A phenylalanine sits beside a tryptophan on one helix of our target, an ester cyclase from Actinomycetota, giving the site an aromatic landmark. We started with a 70-residue minibinder lying against it. Every structure and effect described here came from a computer model's assessment of the interface, and none from measurement.

Target sequence: MSPEELRALVRRHIEAGFNLGDWTVCQETLADDYTAFYGADGEANVGRDEYVKACRFLRKSFPDVNITIEDLVVEGDKVVMRYTERGTLTGRGFLGIEPEGQAYAKPGTTVYRVADGRLAESWGVEDTLGWFRQLGKVPDLG

Starting binder: RRWRLEDLFDYFLFSFESDPGFLSFFDEDSEDSYFYKAQFLHLRSFLYQLGFSKEEVDEFIRELKARLRR

That phenylalanine was the target's F132. The binder's third helix ran past it, while its first helix lay along the target's loop from K137 to L141. Each candidate introduced substitutions into the current lead, initially the starting binder. Substituted residues always belong to the binder, and the partners they touch belong to the target.

## Candidate 1

We began with Y34→F, Q39→M and F46→I. Y34 had hydrogen-bonded to the target's K53 and leaned on F57. Q39 had rested on F94 and L95, bonding to the L95 backbone, and F46 had covered L129 and F132.

The candidate was expected to be a far weaker binder, and no reliable pose emerged. Removing hydrogen-bonding groups at 34 and 39 may have contributed.

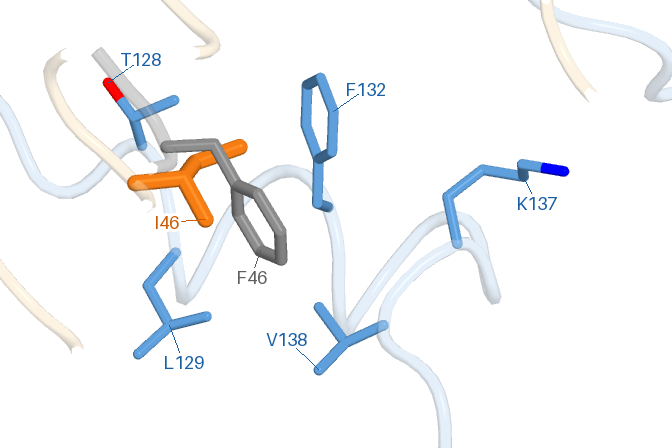
F46→I near the target's L129 and F132, with the old side chain gray, the new one orange and target residues blue. Throughout, dashed lines are the polar contacts of just the one model drawn; the discussion ignores those that don't recur across predictions.

## Candidate 2

Next came D10→E, A38→L and H42→F. D10 had no lasting partner, the binder's A38 touched A54, and H42 sat among the target's F94, W131 and F132.

These were predicted to boost binding, and the candidate became the current lead. All kept the same partners, while the binder's F35 also reached F94. Phenylalanine probably suited the aromatic cluster better than polar histidine, and leucine offered more nonpolar surface, though neither was tested alone.

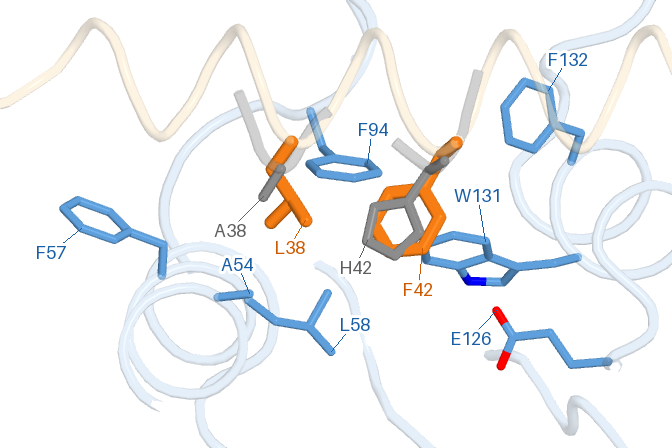
H42→F and A38→L with the target's A54, F94, W131 and F132.

## Candidate 3

This one carried Y11→F, F12→Y and S45→Q. Y11 had lain along the target's K137 to P139, bonding to the V138 backbone. F12 had touched F132 and K137, and S45 had bonded to T128.

Predicted binding was essentially unchanged, so the lead stayed. F11 lost the backbone bond, Y12 gained one to K137, and Q45 still bonded to T128. Loss and gain may have cancelled.

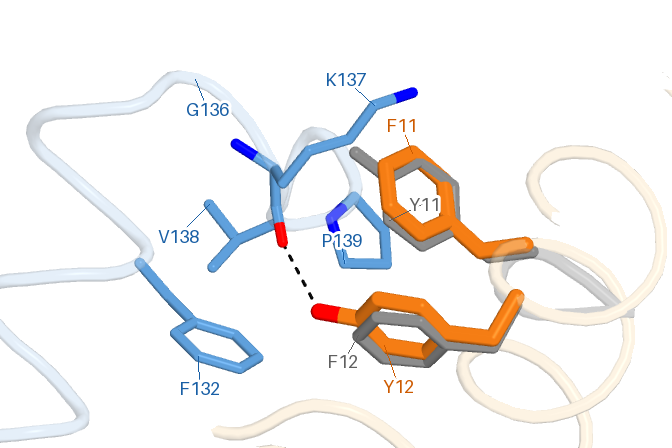
Y11→F and F12→Y beside the target's F132, K137, V138 and P139.

## Candidate 4

Here Y11→F came with F12→L and E31→D. Besides the loop contacts of Y11 and F12, this involved E31, which touched the target's F57 and formed a salt bridge with K60.

The set was predicted to diminish binding and was dropped. F11 shifted to G96, L12 only grazed L95, and D31 lost the bridge. Other binder residues let go of K137 and P139, suggesting that the first helix had slipped without a ring at 12.

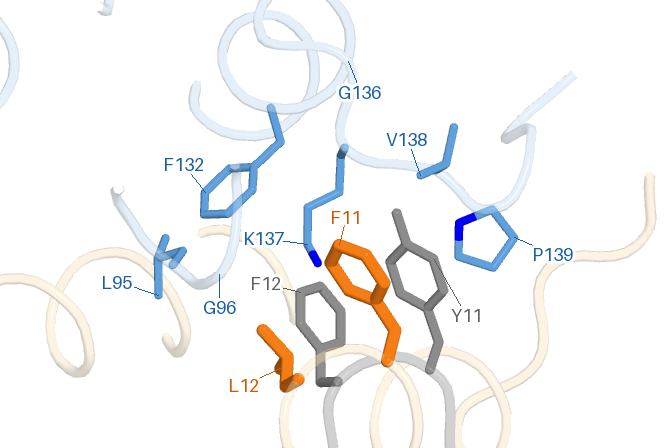
Y11→F and F12→L with the target's L95, G96, F132 and K137.

## Candidate 5

Q39→M returned, alongside L41→F and F46→H. Q39 had held the target's L95 backbone, L41 had brushed A44, and F46 had rested on L129, F132 and V138.

A far weaker binder was expected, with no dependable pose. Methionine cannot replace an amide's hydrogen bond, and histidine brought polarity to a greasy patch; either could have been responsible.

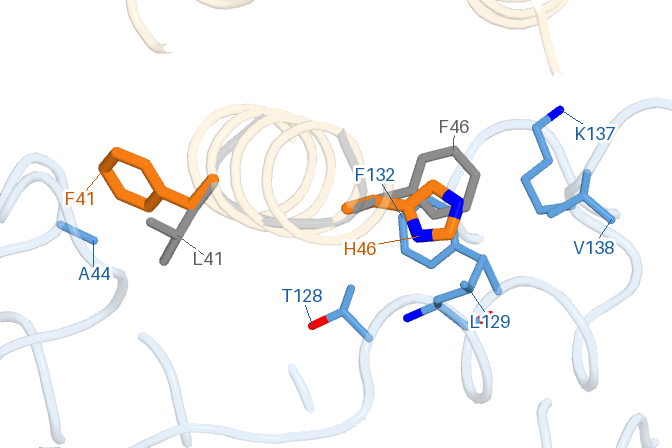
F46→H and L41→F, overlaid on the lead's pose, with the target's A44, L129 and F132.

## Candidate 6

We then had W3→Y, Y11→F and F46→A. W3 had touched the target's V138, P139 and L141 and bonded to the P139 backbone. Y11 had bonded to V138, and F46 had spanned L129, F132 and V138.

Binding was predicted to diminish, and the lead stood. Y3 preserved the tryptophan's contacts and F11 lost only its hydrogen bond, but A46 reached F132 alone. A methyl group was probably too small for that patch.

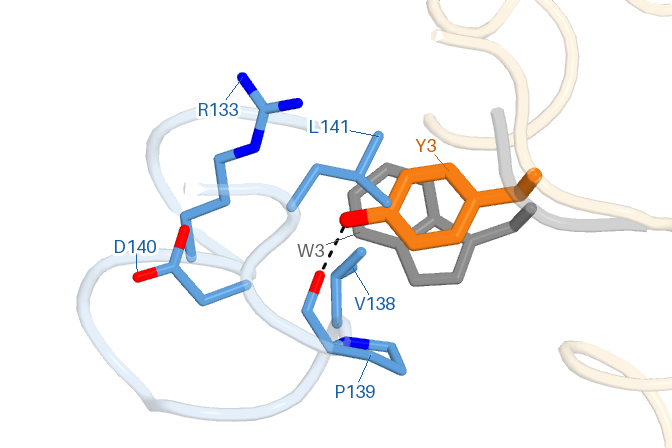
W3→Y against the target's V138, P139 and L141.

## Candidate 7

Y11→N, E31→K and F46→H replaced, respectively, a ring on the target's K137 loop, the acid paired with K60, and the ring over L129 and F132.

This candidate was expected to bind far more weakly and could not be placed with confidence. It exchanged large aromatic side chains for more polar ones and put a positive charge near K60, all plausible liabilities.

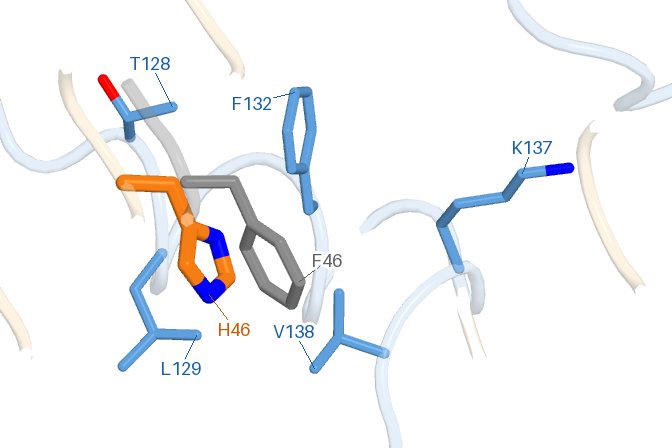
F46→H near the target's L129, F132 and V138.

## Candidate 8

The substitutions were Y11→W, F42→E and K54→P. Y11 had lined the K137 loop, F42 had occupied the target's aromatic cluster, and the binder's K54 had skimmed D41 and E43.

They were predicted to diminish binding and were not kept. W11 retained the packing without the hydrogen bond, and P54 had no steady partner. E42 lost F94 and sat close to the target's E126, so charge repulsion was a likely cost, though proline may also have strained the binder's fourth helix.

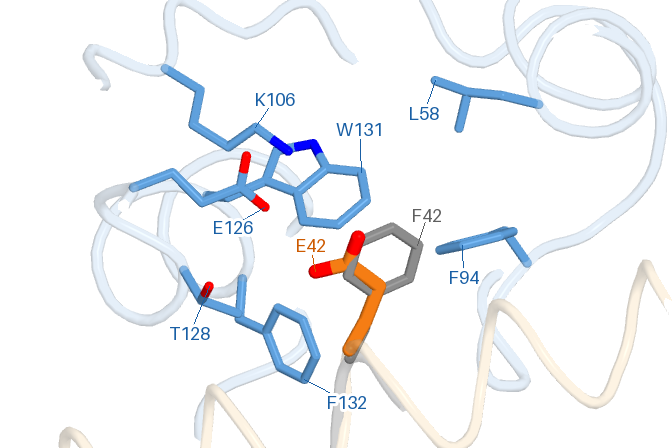
F42→E among the target's F94, E126, W131 and F132.

## Candidate 9

Now we had W3→M, Y34→M and F46→L. W3 had gripped the loop around P139, and F46 the L129 patch. Y34 had lain over the target's K53, A54 and F57, bonding to the E50 backbone.

The candidate was expected to be neither stronger nor weaker as a binder, leaving the lead in place. M3 still touched P139 and L141, M34 covered E50, K53 and A54, and L46 kept L129 and F132. Sizeable nonpolar side chains apparently could stand in for these rings.

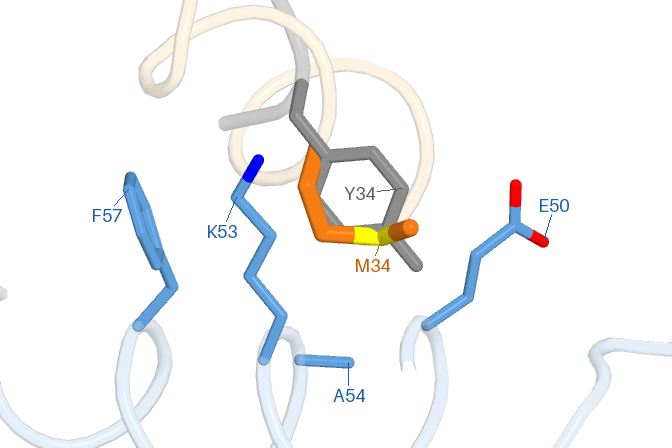
Y34→M with the target's E50, K53, A54 and F57.

## Candidate 10

F12→L was combined with Q39→H and L41→M. F12 had touched the target's F132 and K137, Q39 had bonded to L95, and L41 had hardly reached A44.

The prediction was for sharply diminished binding, without a trustworthy pose. Histidine can form hydrogen bonds but perhaps lacked glutamine's reach, and losing the ring at 12 may have added to the damage.

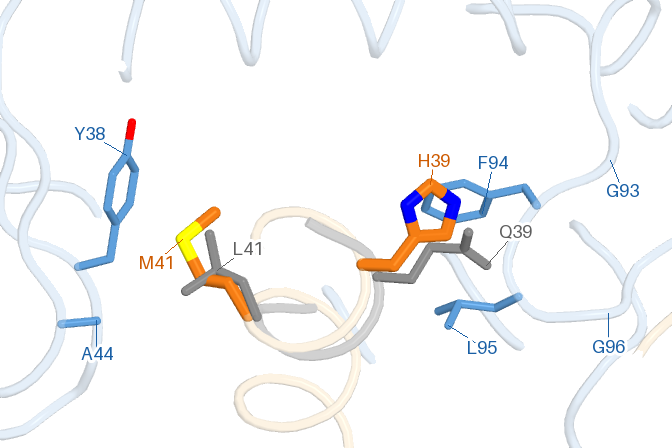
Q39→H and L41→M near the target's A44, F94 and L95.

## Candidate 11

L8→Y, D32→Q and Q39→F followed. L8 had rested on the target's P139, D32 had formed a salt bridge with R92, and Q39 had bonded to the L95 backbone.

This was expected to be a much weaker binder and was set aside. F39 touched F94, L95 and F132 but made no hydrogen bond, and Q32 traded the bridge for contact with F57. Y8 only grazed the loop, where the binder's W3 lost much of its hold. Added nonpolar contact seemingly could not repay these losses.

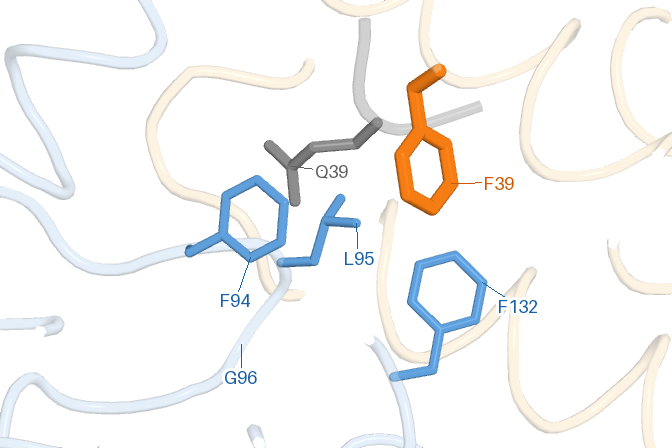
Q39→F with the target's F94, L95 and F132.

## Candidate 12

With F35→E, Q39→V and F46→T, the third helix changed along its length. F35 had touched the target's F57, R92 and F94, Q39 had held L95, and F46 had covered L129 and F132.

Binding was predicted to diminish greatly, and the pose was unresolved. Valine offered no side-chain hydrogen bond, while glutamate and threonine put polar groups against largely nonpolar surfaces. Their effects could not be separated.

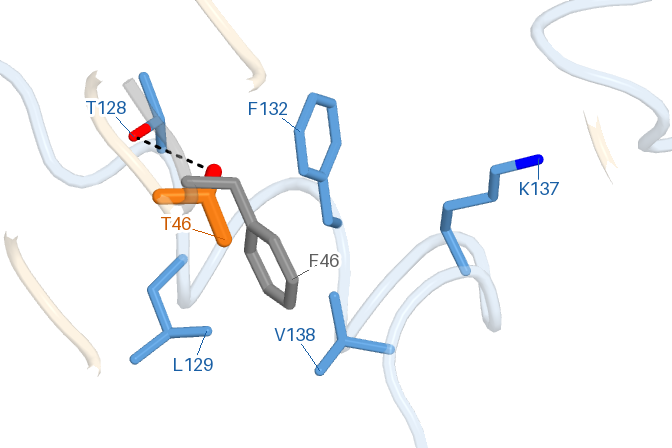
F46→T near the target's T128, L129 and F132.

## Candidate 13

This candidate brought F12→Y, L41→F and F46→V. F12 had touched the target's F132 and K137, L41 had brushed A44, and F46 had contacted L129, F132 and V138.

It was expected to be a stronger binder and became the current lead. Y12 added a bond to the K137 backbone, F41 reached the target's Y38, and V46 settled on T128, L129 and F132. Any of these could have helped. Position 46 evidently needed no ring, which suggested that the similar isoleucine had not been the main problem in candidate 1.

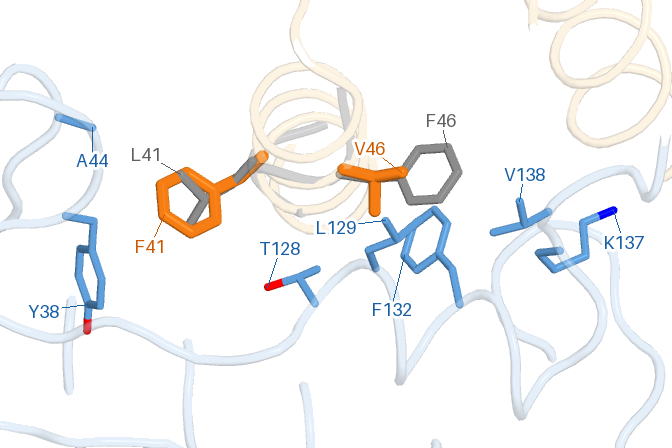
F46→V and L41→F with the target's Y38, T128, L129 and F132.

## Candidate 14

We moved to R2→P, Y11→F and F35→H. R2 had grazed the target's L141. Y11 now bonded to the G136 backbone and touched K137 and P139, while F35 lay on F57, R92 and F94.

No appreciable change in binding was predicted, and the lead remained. P2 stayed marginal and F11 lost its bond. H35 gave up F94 but bonded to R92 and the G93 backbone, perhaps an even exchange overall.

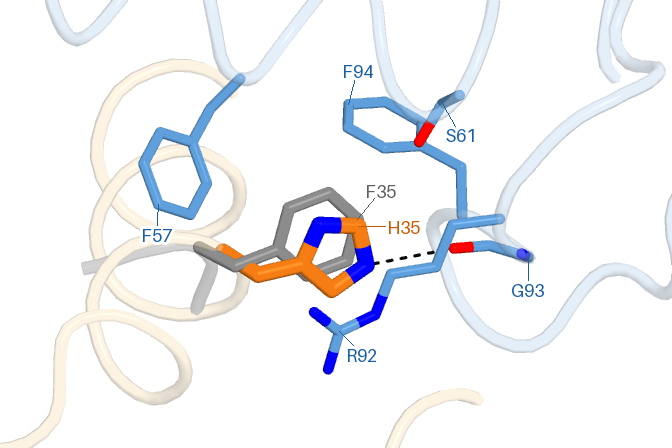
F35→H with the target's F57, R92, G93 and F94.

## Candidate 15

Y11→F and F35→H appeared again, from the same starting contacts, this time with W3→Y. W3 had touched the target's V138 and L141 and bonded to the P139 backbone.

The combination was predicted to boost binding and became the current lead. Y3 kept those contacts and also packed against P139, F11 reached V138, and H35 again bonded to R92 and G93. Compared with candidate 14, either Y3 fitted the loop better or P2 had masked a gain.

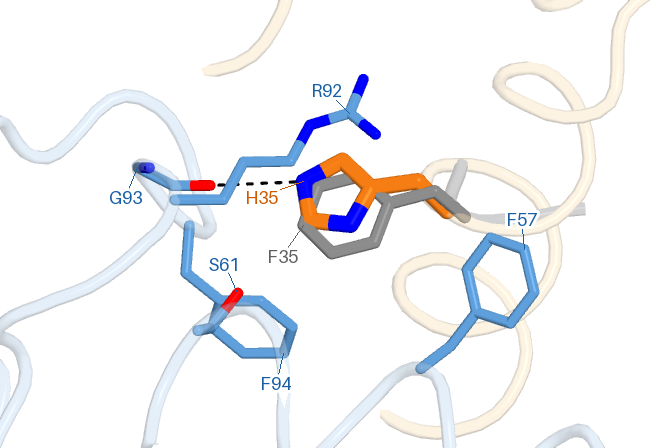
F35→H beside the target's F57, R92 and G93.

## Candidate 16

F22→V, I61→M and R69→A fell in the binder's second and fourth helices, at positions with no steady contact with the target.

A stronger binder was expected, and this became the current lead. The new residues made no steady contact either, and the binder's F11 lost V138. The contacts did not explain the gain.

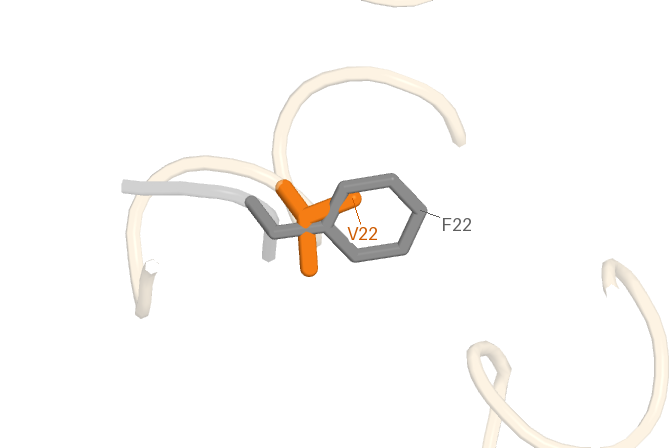
F22→V, with no target residue close enough to be drawn.

## Candidate 17

Here we had Y34→Q, F42→Y and V46→A. Y34 had covered the target's E50, K53, A54 and F57. F42 had touched F94, T128, W131 and F132, and V46 had touched T128, L129 and F132.

These were predicted to diminish binding and were discarded. Q34 kept only K53 and F57, Y42 lost F94, and A46 again reached only F132. The binder's K37 also lost its salt bridge with E50. Thinner packing probably accounted for the decline.

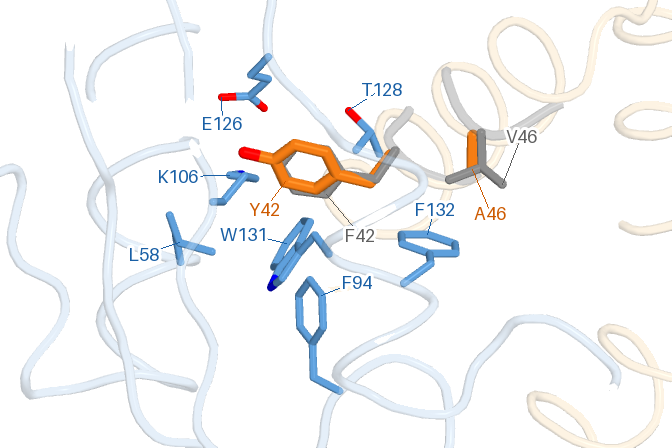
F42→Y and V46→A with the target's F94, T128, W131 and F132.

## What this target asked of a binder

The best design was candidate 16, which accumulated the substitutions of candidates 2, 13 and 15 and was expected to be a far stronger binder than the start.

Final binder: RRYRLEDLFEFYLFSFESDPGVLSFFDEDSEDSYHYKLQFFFLRSVLYQLGFSKEEVDEFMRELKARLAR

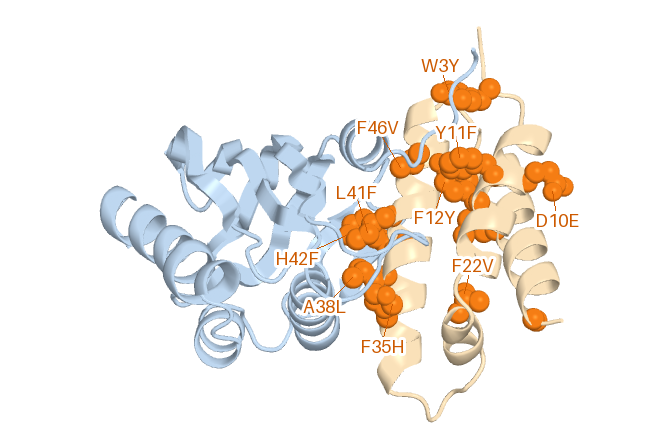
The final complex, with the target pale blue, the binder pale orange and side chains that differ from the start as orange spheres.

The predictions favored a nonpolar face on the binder's third helix: phenylalanine at 42 against the target's F94, W131 and F132, valine at 46 on L129, leucine at 38 on A54, F57 and L58, and phenylalanine at 41 on Y38. Around it, they favored glutamine at 39 for the L95 backbone, with D32 and H35 engaging the target's R92 and the binder's S45 and Q49 bonding around T128. Rings at binder positions 3, 11 and 12 suited the loop from K137 to L141, with no hydroxyl required at 11.

Every candidate that replaced Q39 was predicted to bind far more weakly. The predictions also argued against an acid at 42, alanine or a polar side chain at 46, and leucine at 12. Since substitutions always came in groups, each of these preferences remained an inference.